The site on this target, a DUF2057 family protein from Shewanella, poses a problem of mixed chemistry. A helix rich in leucine and methionine lies beside strands where hydrophobic side chains mingle with charged and polar ones, so a binder has to cover greasy surface without stranding groups that need water or a partner.

The target sequence is: MNTLLKTALITGLFATLNANATTLAFPDTIKVTGVNGEHNGHSQMVDLQQGQQLIEIQYHDIFAANADDSGAWVKSDPLYLLVKFADEGDYQLELPQIYSEDDAYDFLEQPMLTLRNAQGQGEQVTLMTHHQLMAQLLFAKQ

The starting design, an 88-residue helical minibinder, is: SIFEEFIAVITFYLYRISGGDDDPEAAIILGVLFRRGVRRMSDDELDSMLEFLLEQLIENSGNSKAVKILLEFIKIILDEYRRRRRSR

All structures here are computed, so every effect on binding is a prediction and not a measurement. The starting design, which has no reliable placement on the target, is the first baseline. Mutations are always in the binder, and each variant is made from and compared with the current baseline.

## Variant 1: positions 2, 5, 12 and 29

Asparagine in place of Ile2, threonine in place of Glu5, leucine in place of Phe12 and valine in place of Ile29 give a poorer predicted binder. Position 29 is in helix 2 and the others are in helix 1. Neither design docks convincingly, so contacts cannot explain the difference, and the baseline stays.

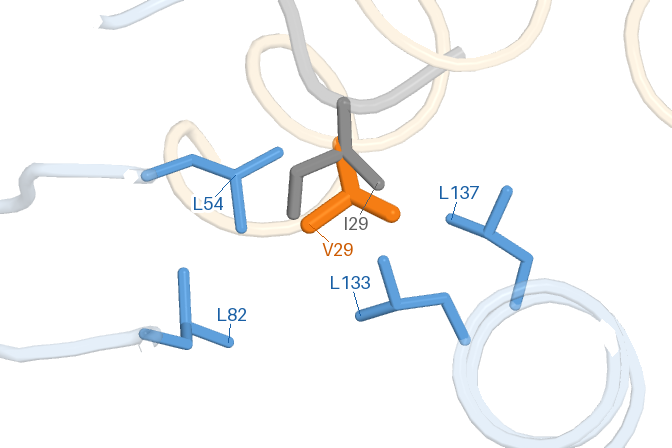
Valine (orange) in place of Ile29 (gray), with target Leu54, Leu82, Leu133 and Leu137 in blue. Each close-up shows one of several predicted models, with close polar atoms joined by dashes; a bond that most other predictions lack is treated as absent in the text.

## Variant 2: position 37

Leucine in place of Gly37, in helix 2, is expected to enhance affinity and is carried forward. The binder now takes a defined position, with Leu37 against target His130. Leucine supplies a packing surface that glycine lacks and also favors a helical backbone; either could account for the gain.

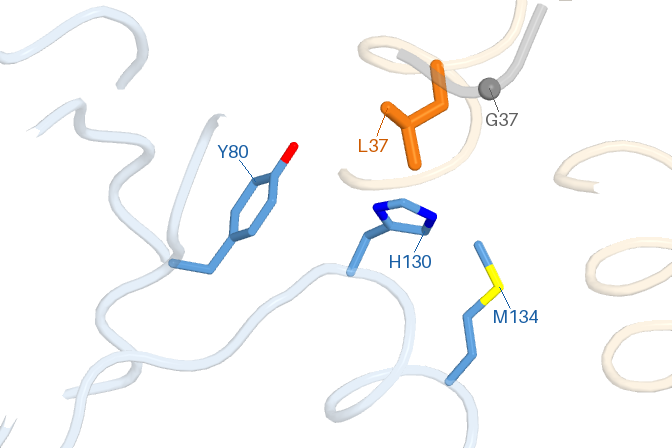
Leucine in place of Gly37, with target Tyr80, His130 and Met134.

## Variant 3: positions 6, 25, 33 and 40

With leucine in place of Phe6, alanine in place of Glu25, tyrosine in place of Leu33 and proline in place of Arg40, the design ranks far lower and is dropped. It has no dependable binding mode. In the baseline, Phe6 rests on target Met134, Glu25 forms a salt bridge with target Lys84, Leu33 meets target Tyr80 and Leu133, and Arg40 grazes target His130. Lost contacts, crowding by tyrosine and a proline within helix 2 are all plausible causes.

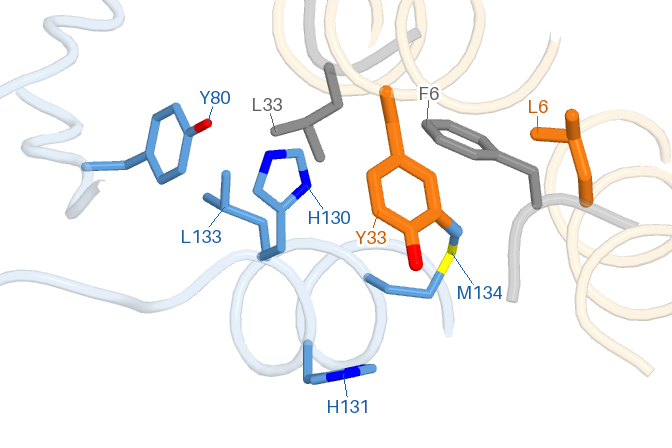
Tyrosine in place of Leu33 and leucine in place of Phe6, with target Tyr80, Leu133 and Met134.

## Variant 4: positions 16, 29, 30 and 75

Lysine in place of Arg16, valine in place of Ile29, phenylalanine in place of Leu30 and glutamine in place of Lys75 are together predicted to boost binding, and all enter the baseline. Arg16 sits near the like charge of target Lys141, whereas Lys16 hydrogen-bonds to the backbone of target Leu138. Leu30 touches only target Leu137, while the larger Phe30 also reaches Met134 and Leu138. Val29 keeps the contacts with target Leu82 and Leu137, and position 75, in helix 4, makes no lasting contact.

Elsewhere, Phe12, Tyr13 and Ala26 pick up target Phe139, Leu138 and Leu137 respectively, while Glu5 and Val9 lose some packing and Glu25 its salt bridge. Less repulsion and fuller coverage of the target helix probably outweigh those losses.

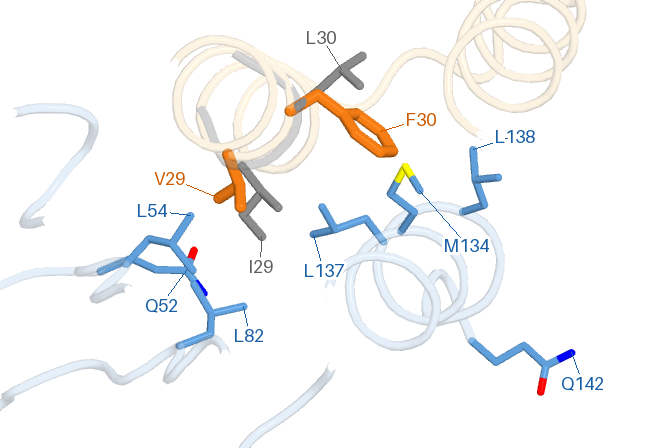
Valine in place of Ile29 and phenylalanine in place of Leu30, with target Leu82, Met134, Leu137 and Leu138.

## Variant 5: positions 5 and 40

Glutamine in place of Glu5 with tyrosine in place of Arg40 is inferior by the score, so neither is kept. Gln5 preserves a hydrogen bond to target His130. Tyr40 retains arginine's contact with target Pro78 and adds packing and a hydrogen bond to target Glu56. These richer contacts do not explain the decline.

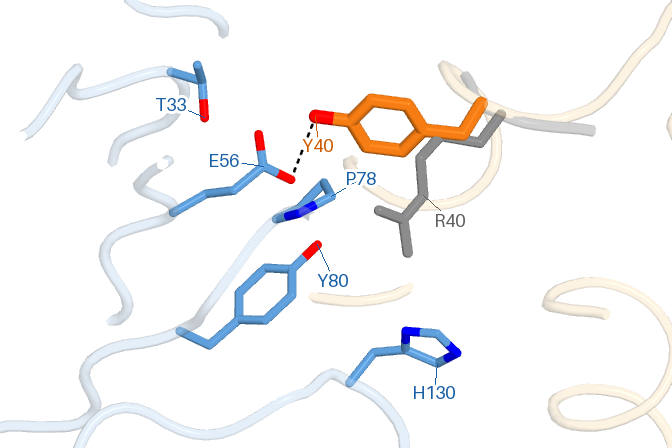
Tyrosine in place of Arg40, with target Glu56, Pro78 and Tyr80.

## Variant 6: positions 12 and 33

Methionine in place of Phe12 and histidine in place of Leu33 are expected to reduce affinity sharply, and are discarded. The binder's placement becomes uncertain. In the baseline, Phe12 covers target Leu138 and Phe139, and Leu33 nestles among target Tyr80, Leu133 and Met134. A polar histidine likely suits that hydrophobic pocket poorly, though its effect is not isolated.

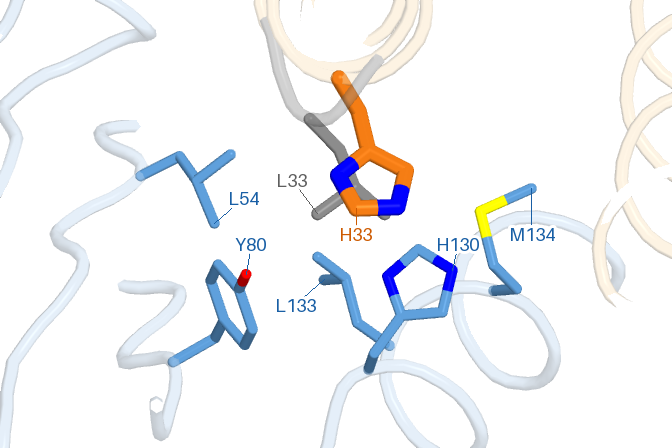
Histidine in place of Leu33, with target Tyr80, Leu133 and Met134.

## Variant 7: position 2

Lysine in place of Ile2 makes a far poorer predicted binder, and the baseline stands. Ile2, at the start of helix 1, leans on target His130; with lysine, no credible complex emerges. Positive charge may be unwelcome here, but that modest contact hardly explains so large an effect.

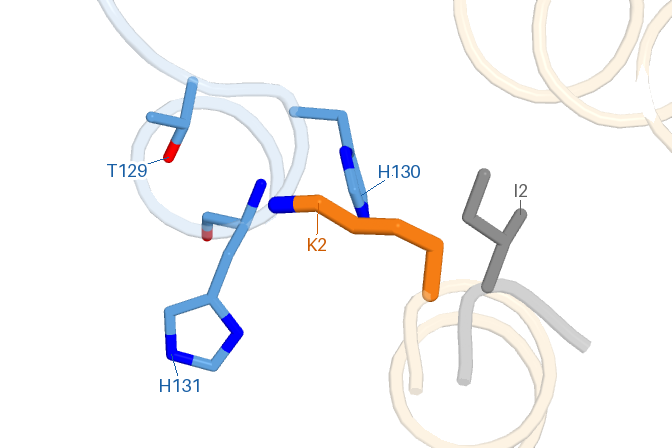
Lysine in place of Ile2, overlaid on the baseline pose, with target Thr129, His130 and His131.

## Variant 8: positions 6 and 32

Leucine in place of Phe6 and glutamate in place of Val32 are predicted to diminish binding greatly, and are not retained. The baseline sets Phe6 against target Met134 and Val32 against target Asn36 and Leu54, but the variant cannot be positioned reliably. Burying a carboxylate beside leucine could be costly, as could losing the aromatic ring, a mutation shared with variant 3.

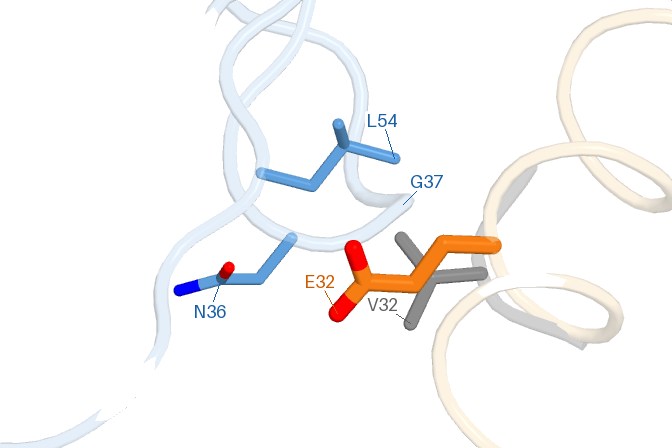
Glutamate in place of Val32, overlaid on the baseline pose, with target Asn36, Gly37 and Leu54.

## Variant 9: positions 13 and 33

With valine in place of Tyr13 and asparagine in place of Leu33, the design ranks far lower and is set aside. Its docking is again unresolved. Valine may be too short to reach target Leu138 as Tyr13 does, and asparagine offers a polar amide to the pocket of target Tyr80, Leu133 and Met134. Variants 3 and 6 also point to Leu33, though always alongside other mutations.

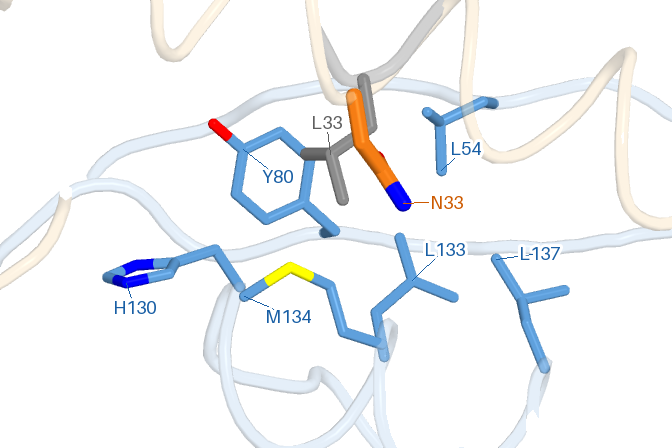
Asparagine in place of Leu33, overlaid on the baseline pose, with target Tyr80, Leu133 and Met134.

## Variant 10: positions 12 and 32

Isoleucine in place of Phe12 and alanine in place of Val32 yield a better predicted binder, which becomes the baseline. Ile12 keeps target Leu138 but gives up Phe139, and Ala32 keeps target Asn36 but gives up Leu54. Meanwhile Lys16, Val29 and Arg39 gain packing with target Leu138, Leu54 and His39 respectively, and Ile2 leaves target His130. The smaller side chains may let their neighbors settle closer.

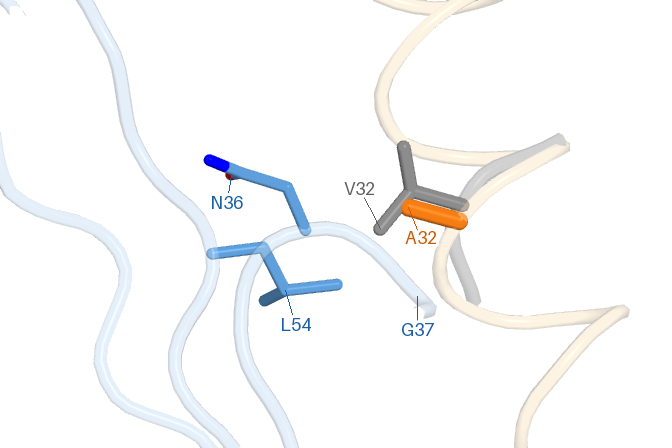
Alanine in place of Val32, with target Asn36, Gly37 and Leu54.

## Variant 11: positions 6, 25, 29 and 37

Tyrosine in place of Phe6, lysine in place of Glu25, alanine in place of Val29 and asparagine in place of Leu37 are expected to reduce affinity severely. None is kept, and the variant has no trustworthy pose. In the baseline, Phe6 and Glu25 only brush target Met134 and Gln52, whereas Val29 sits among target Leu54, Leu82 and Leu137, and Leu37 covers target His130. Losing this hydrophobic packing is a likely cause, although Lys25 might also repel target Lys84.

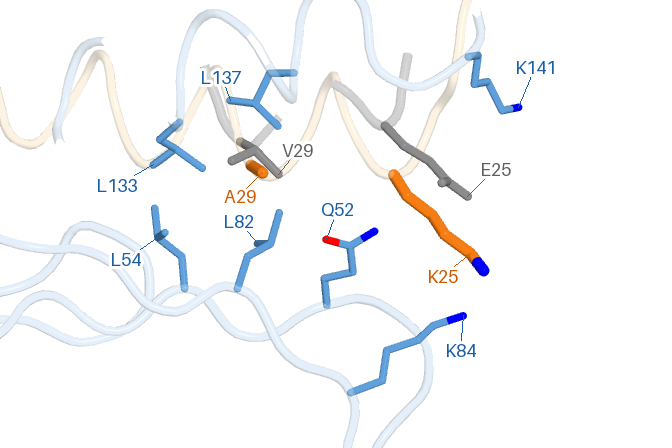
Alanine in place of Val29 and lysine in place of Glu25, with target Gln52, Leu54, Leu82, Lys84 and Leu137.

## Variant 12: position 35

Methionine in place of Arg35 leaves predicted binding about the same and is not adopted. Either side chain lies against Gly37 in a target loop, though the variant loses the packing of Lys16 on target Leu138. The charge at this helix 2 position appears dispensable.

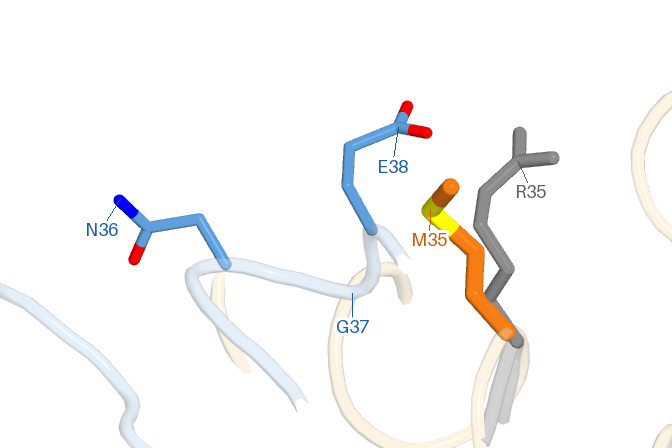
Methionine in place of Arg35, with target Asn36, Gly37 and Glu38.

## Variant 13: positions 9 and 26

Glycine in place of Val9 with arginine in place of Ala26 is superior by the score, and both join the baseline. Val9 presses on target Met134 and Leu138, which Gly9 scarcely reaches. Conversely, Ala26 only skims target Leu137, while Arg26 lies along it and hydrogen-bonds to its backbone. Ile2 regains target His130, and Glu5 loses its hold on target His131. Arginine plausibly satisfies an exposed carbonyl near the end of the target helix, but the two mutations cannot be credited separately.

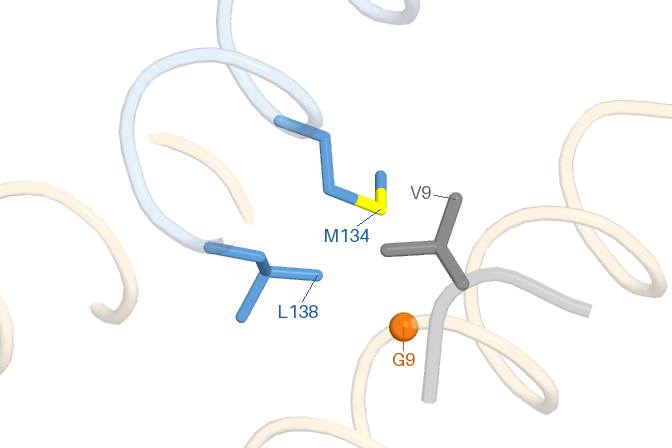
Glycine in place of Val9, with target Met134 and Leu138.

## Variant 14: positions 9 and 36

With alanine in place of Gly9 and glutamine in place of Arg36, the design ranks about level, so the baseline stays. Ala9 restores packing on target Met134. Gln36 still contacts target Gly37, Glu56 and Tyr80, but lacks arginine's salt bridge to Glu56, and its hydrogen bond goes to the target backbone at Gly37 instead of Thr33. Either both effects are small or they offset each other.

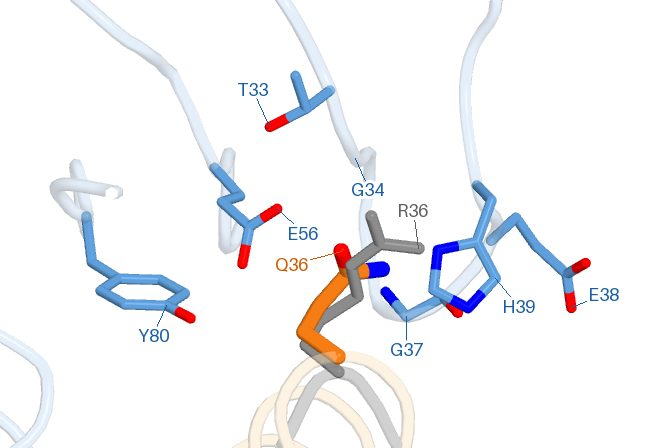
Glutamine in place of Arg36, with target Thr33, Gly37, Glu56 and Tyr80.

## Variant 15: positions 28, 35, 40 and 72

Asparagine in place of Ile28, alanine in place of Arg35, aspartate in place of Arg40 and glutamine in place of Glu72 leave expected affinity essentially unchanged, and are not carried forward. Positions 28 and 72 have no persistent target contact before or after. Ala35 still touches target Gly37, Asp40 loses target Pro78, and Glu5 gains target His131. The mutated positions seem peripheral to binding.

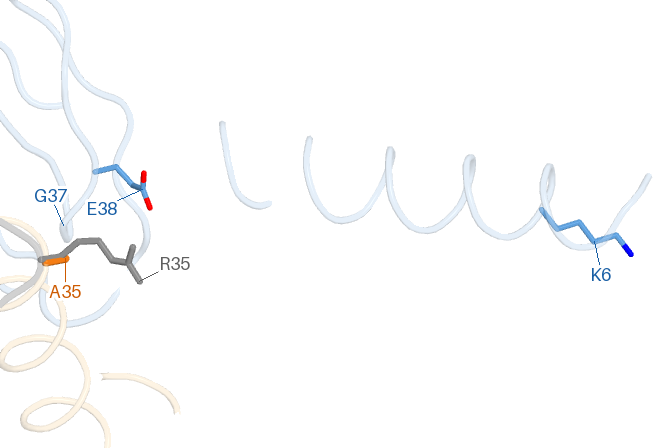
Alanine in place of Arg35, with target Lys6, Gly37 and Glu38.

## Variant 16: positions 26 and 28

Tyrosine in place of Arg26 and leucine in place of Ile28 produce a much poorer predicted binder, which is dropped. Tyr26 still lies on target Leu137 but makes no hydrogen bond to its backbone, and Leu28 newly meets target Gln52. Phe30 trades target Leu138 for Met134, and Glu5 gains a hydrogen bond to target His131. Since position 28 tolerates change in variant 15, losing the arginine is the likelier cause.

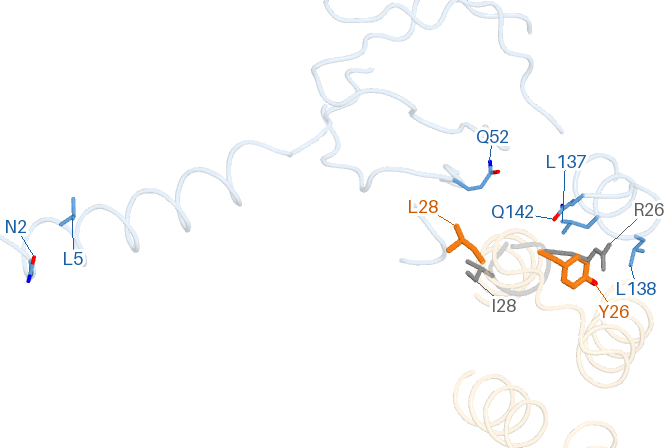
Tyrosine in place of Arg26 and leucine in place of Ile28, with target Gln52, Leu137 and Leu138.

## Variant 17: positions 2, 40, 42 and 71

Methionine in place of Ile2, aspartate in place of Arg40, asparagine in place of Ser42 and lysine in place of Leu71 are predicted to diminish binding, and the baseline holds. Met2 keeps target His130, while Asp40 loses target Pro78, a loss tolerated in variant 15. Loop position 42 and helix 4 position 71 stay off the interface. Glu5 and Phe30 gain contacts, but Arg36 lets go of target Thr33 and Gly37. That shift, or an effect of Lys71 on the binder's fold, may be responsible.

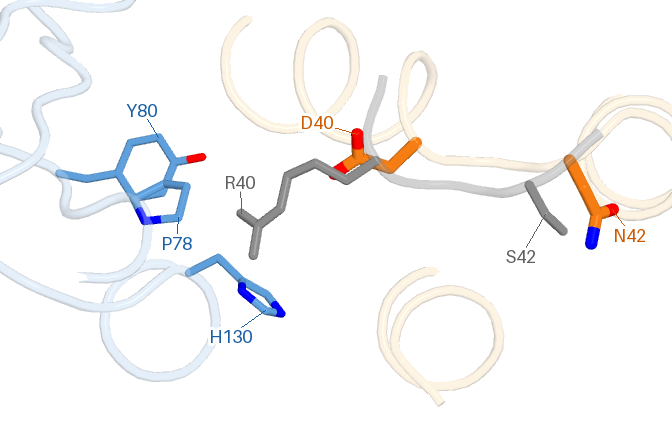
Aspartate in place of Arg40 and asparagine in place of Ser42, with target Pro78, Tyr80 and His130.

## Variant 18: positions 2 and 32

Leucine in place of Ile2 with aspartate in place of Ala32 ranks lower and is not kept. Leu2 maintains contact with target His130, Asp32 touches target Gly37 as well as Asn36, and Arg40 gains a hydrogen bond to target Tyr80. The cost of partly burying an acid may exceed these gains, consistent with variant 8, although Leu2 could contribute.

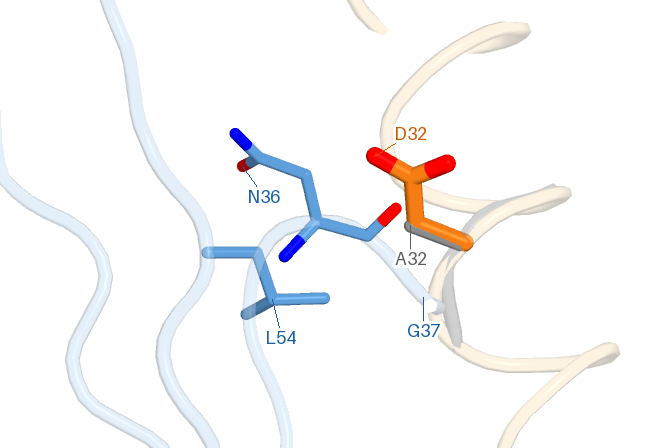
Aspartate in place of Ala32, with target Asn36, Gly37 and Leu54.

## The resulting design and its interface

The best design is variant 13, which accumulates the mutations of variants 2, 4, 10 and 13. It ranks far higher than the start and has a confidently modelled interface.

Its sequence is: SIFEEFIAGITIYLYKISGGDDDPERAIVFGALFRRLVRRMSDDELDSMLEFLLEQLIENSGNSKAVKILLEFIQIILDEYRRRRRSR

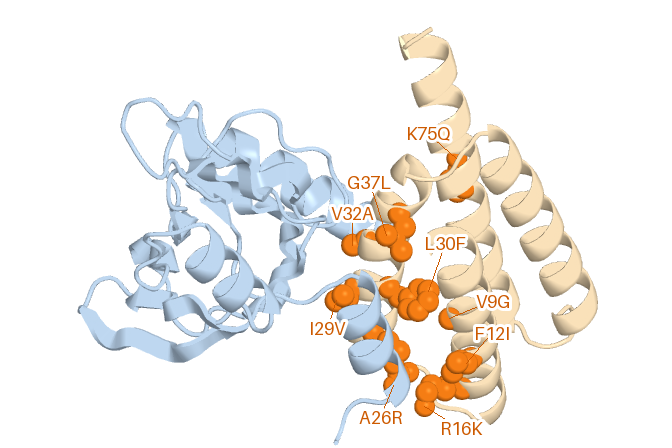
The whole final complex, with the target pale blue, the binder pale orange and side chains that differ from the start as orange spheres.

The predictions favor a hydrophobic face on binder helix 2 that spans the target's strands and helix. Val29 fits among target Leu54, Leu82 and Leu137, Phe30 covers target Leu137 and Leu138, Leu33 meets target Tyr80, Leu133 and Met134, and Leu37 rests on target His130. Of these, only Leu37 has a predicted benefit shown in isolation. Binder helix 1 extends the cover over the target helix with Ile2, Phe6, Ile12 and Tyr13.

Around this core, the models favor long basic side chains, Lys16 and Arg26, that hydrogen-bond to the target backbone at Leu138 and Leu137, and a small uncharged residue at binder position 32. Glu5 hydrogen-bonds to target His130, and Glu25 and Arg36 pair with target Lys84 and Glu56, though neither salt bridge appears essential. Binder position 35 is permissive.

The predictions argue against lysine at binder position 2. With less certainty, because the mutations come in groups, they also disfavor acids at 32, polar or bulkier residues at 33, replacing Phe6 or Arg26, and stripping hydrophobic bulk from 29 and 37.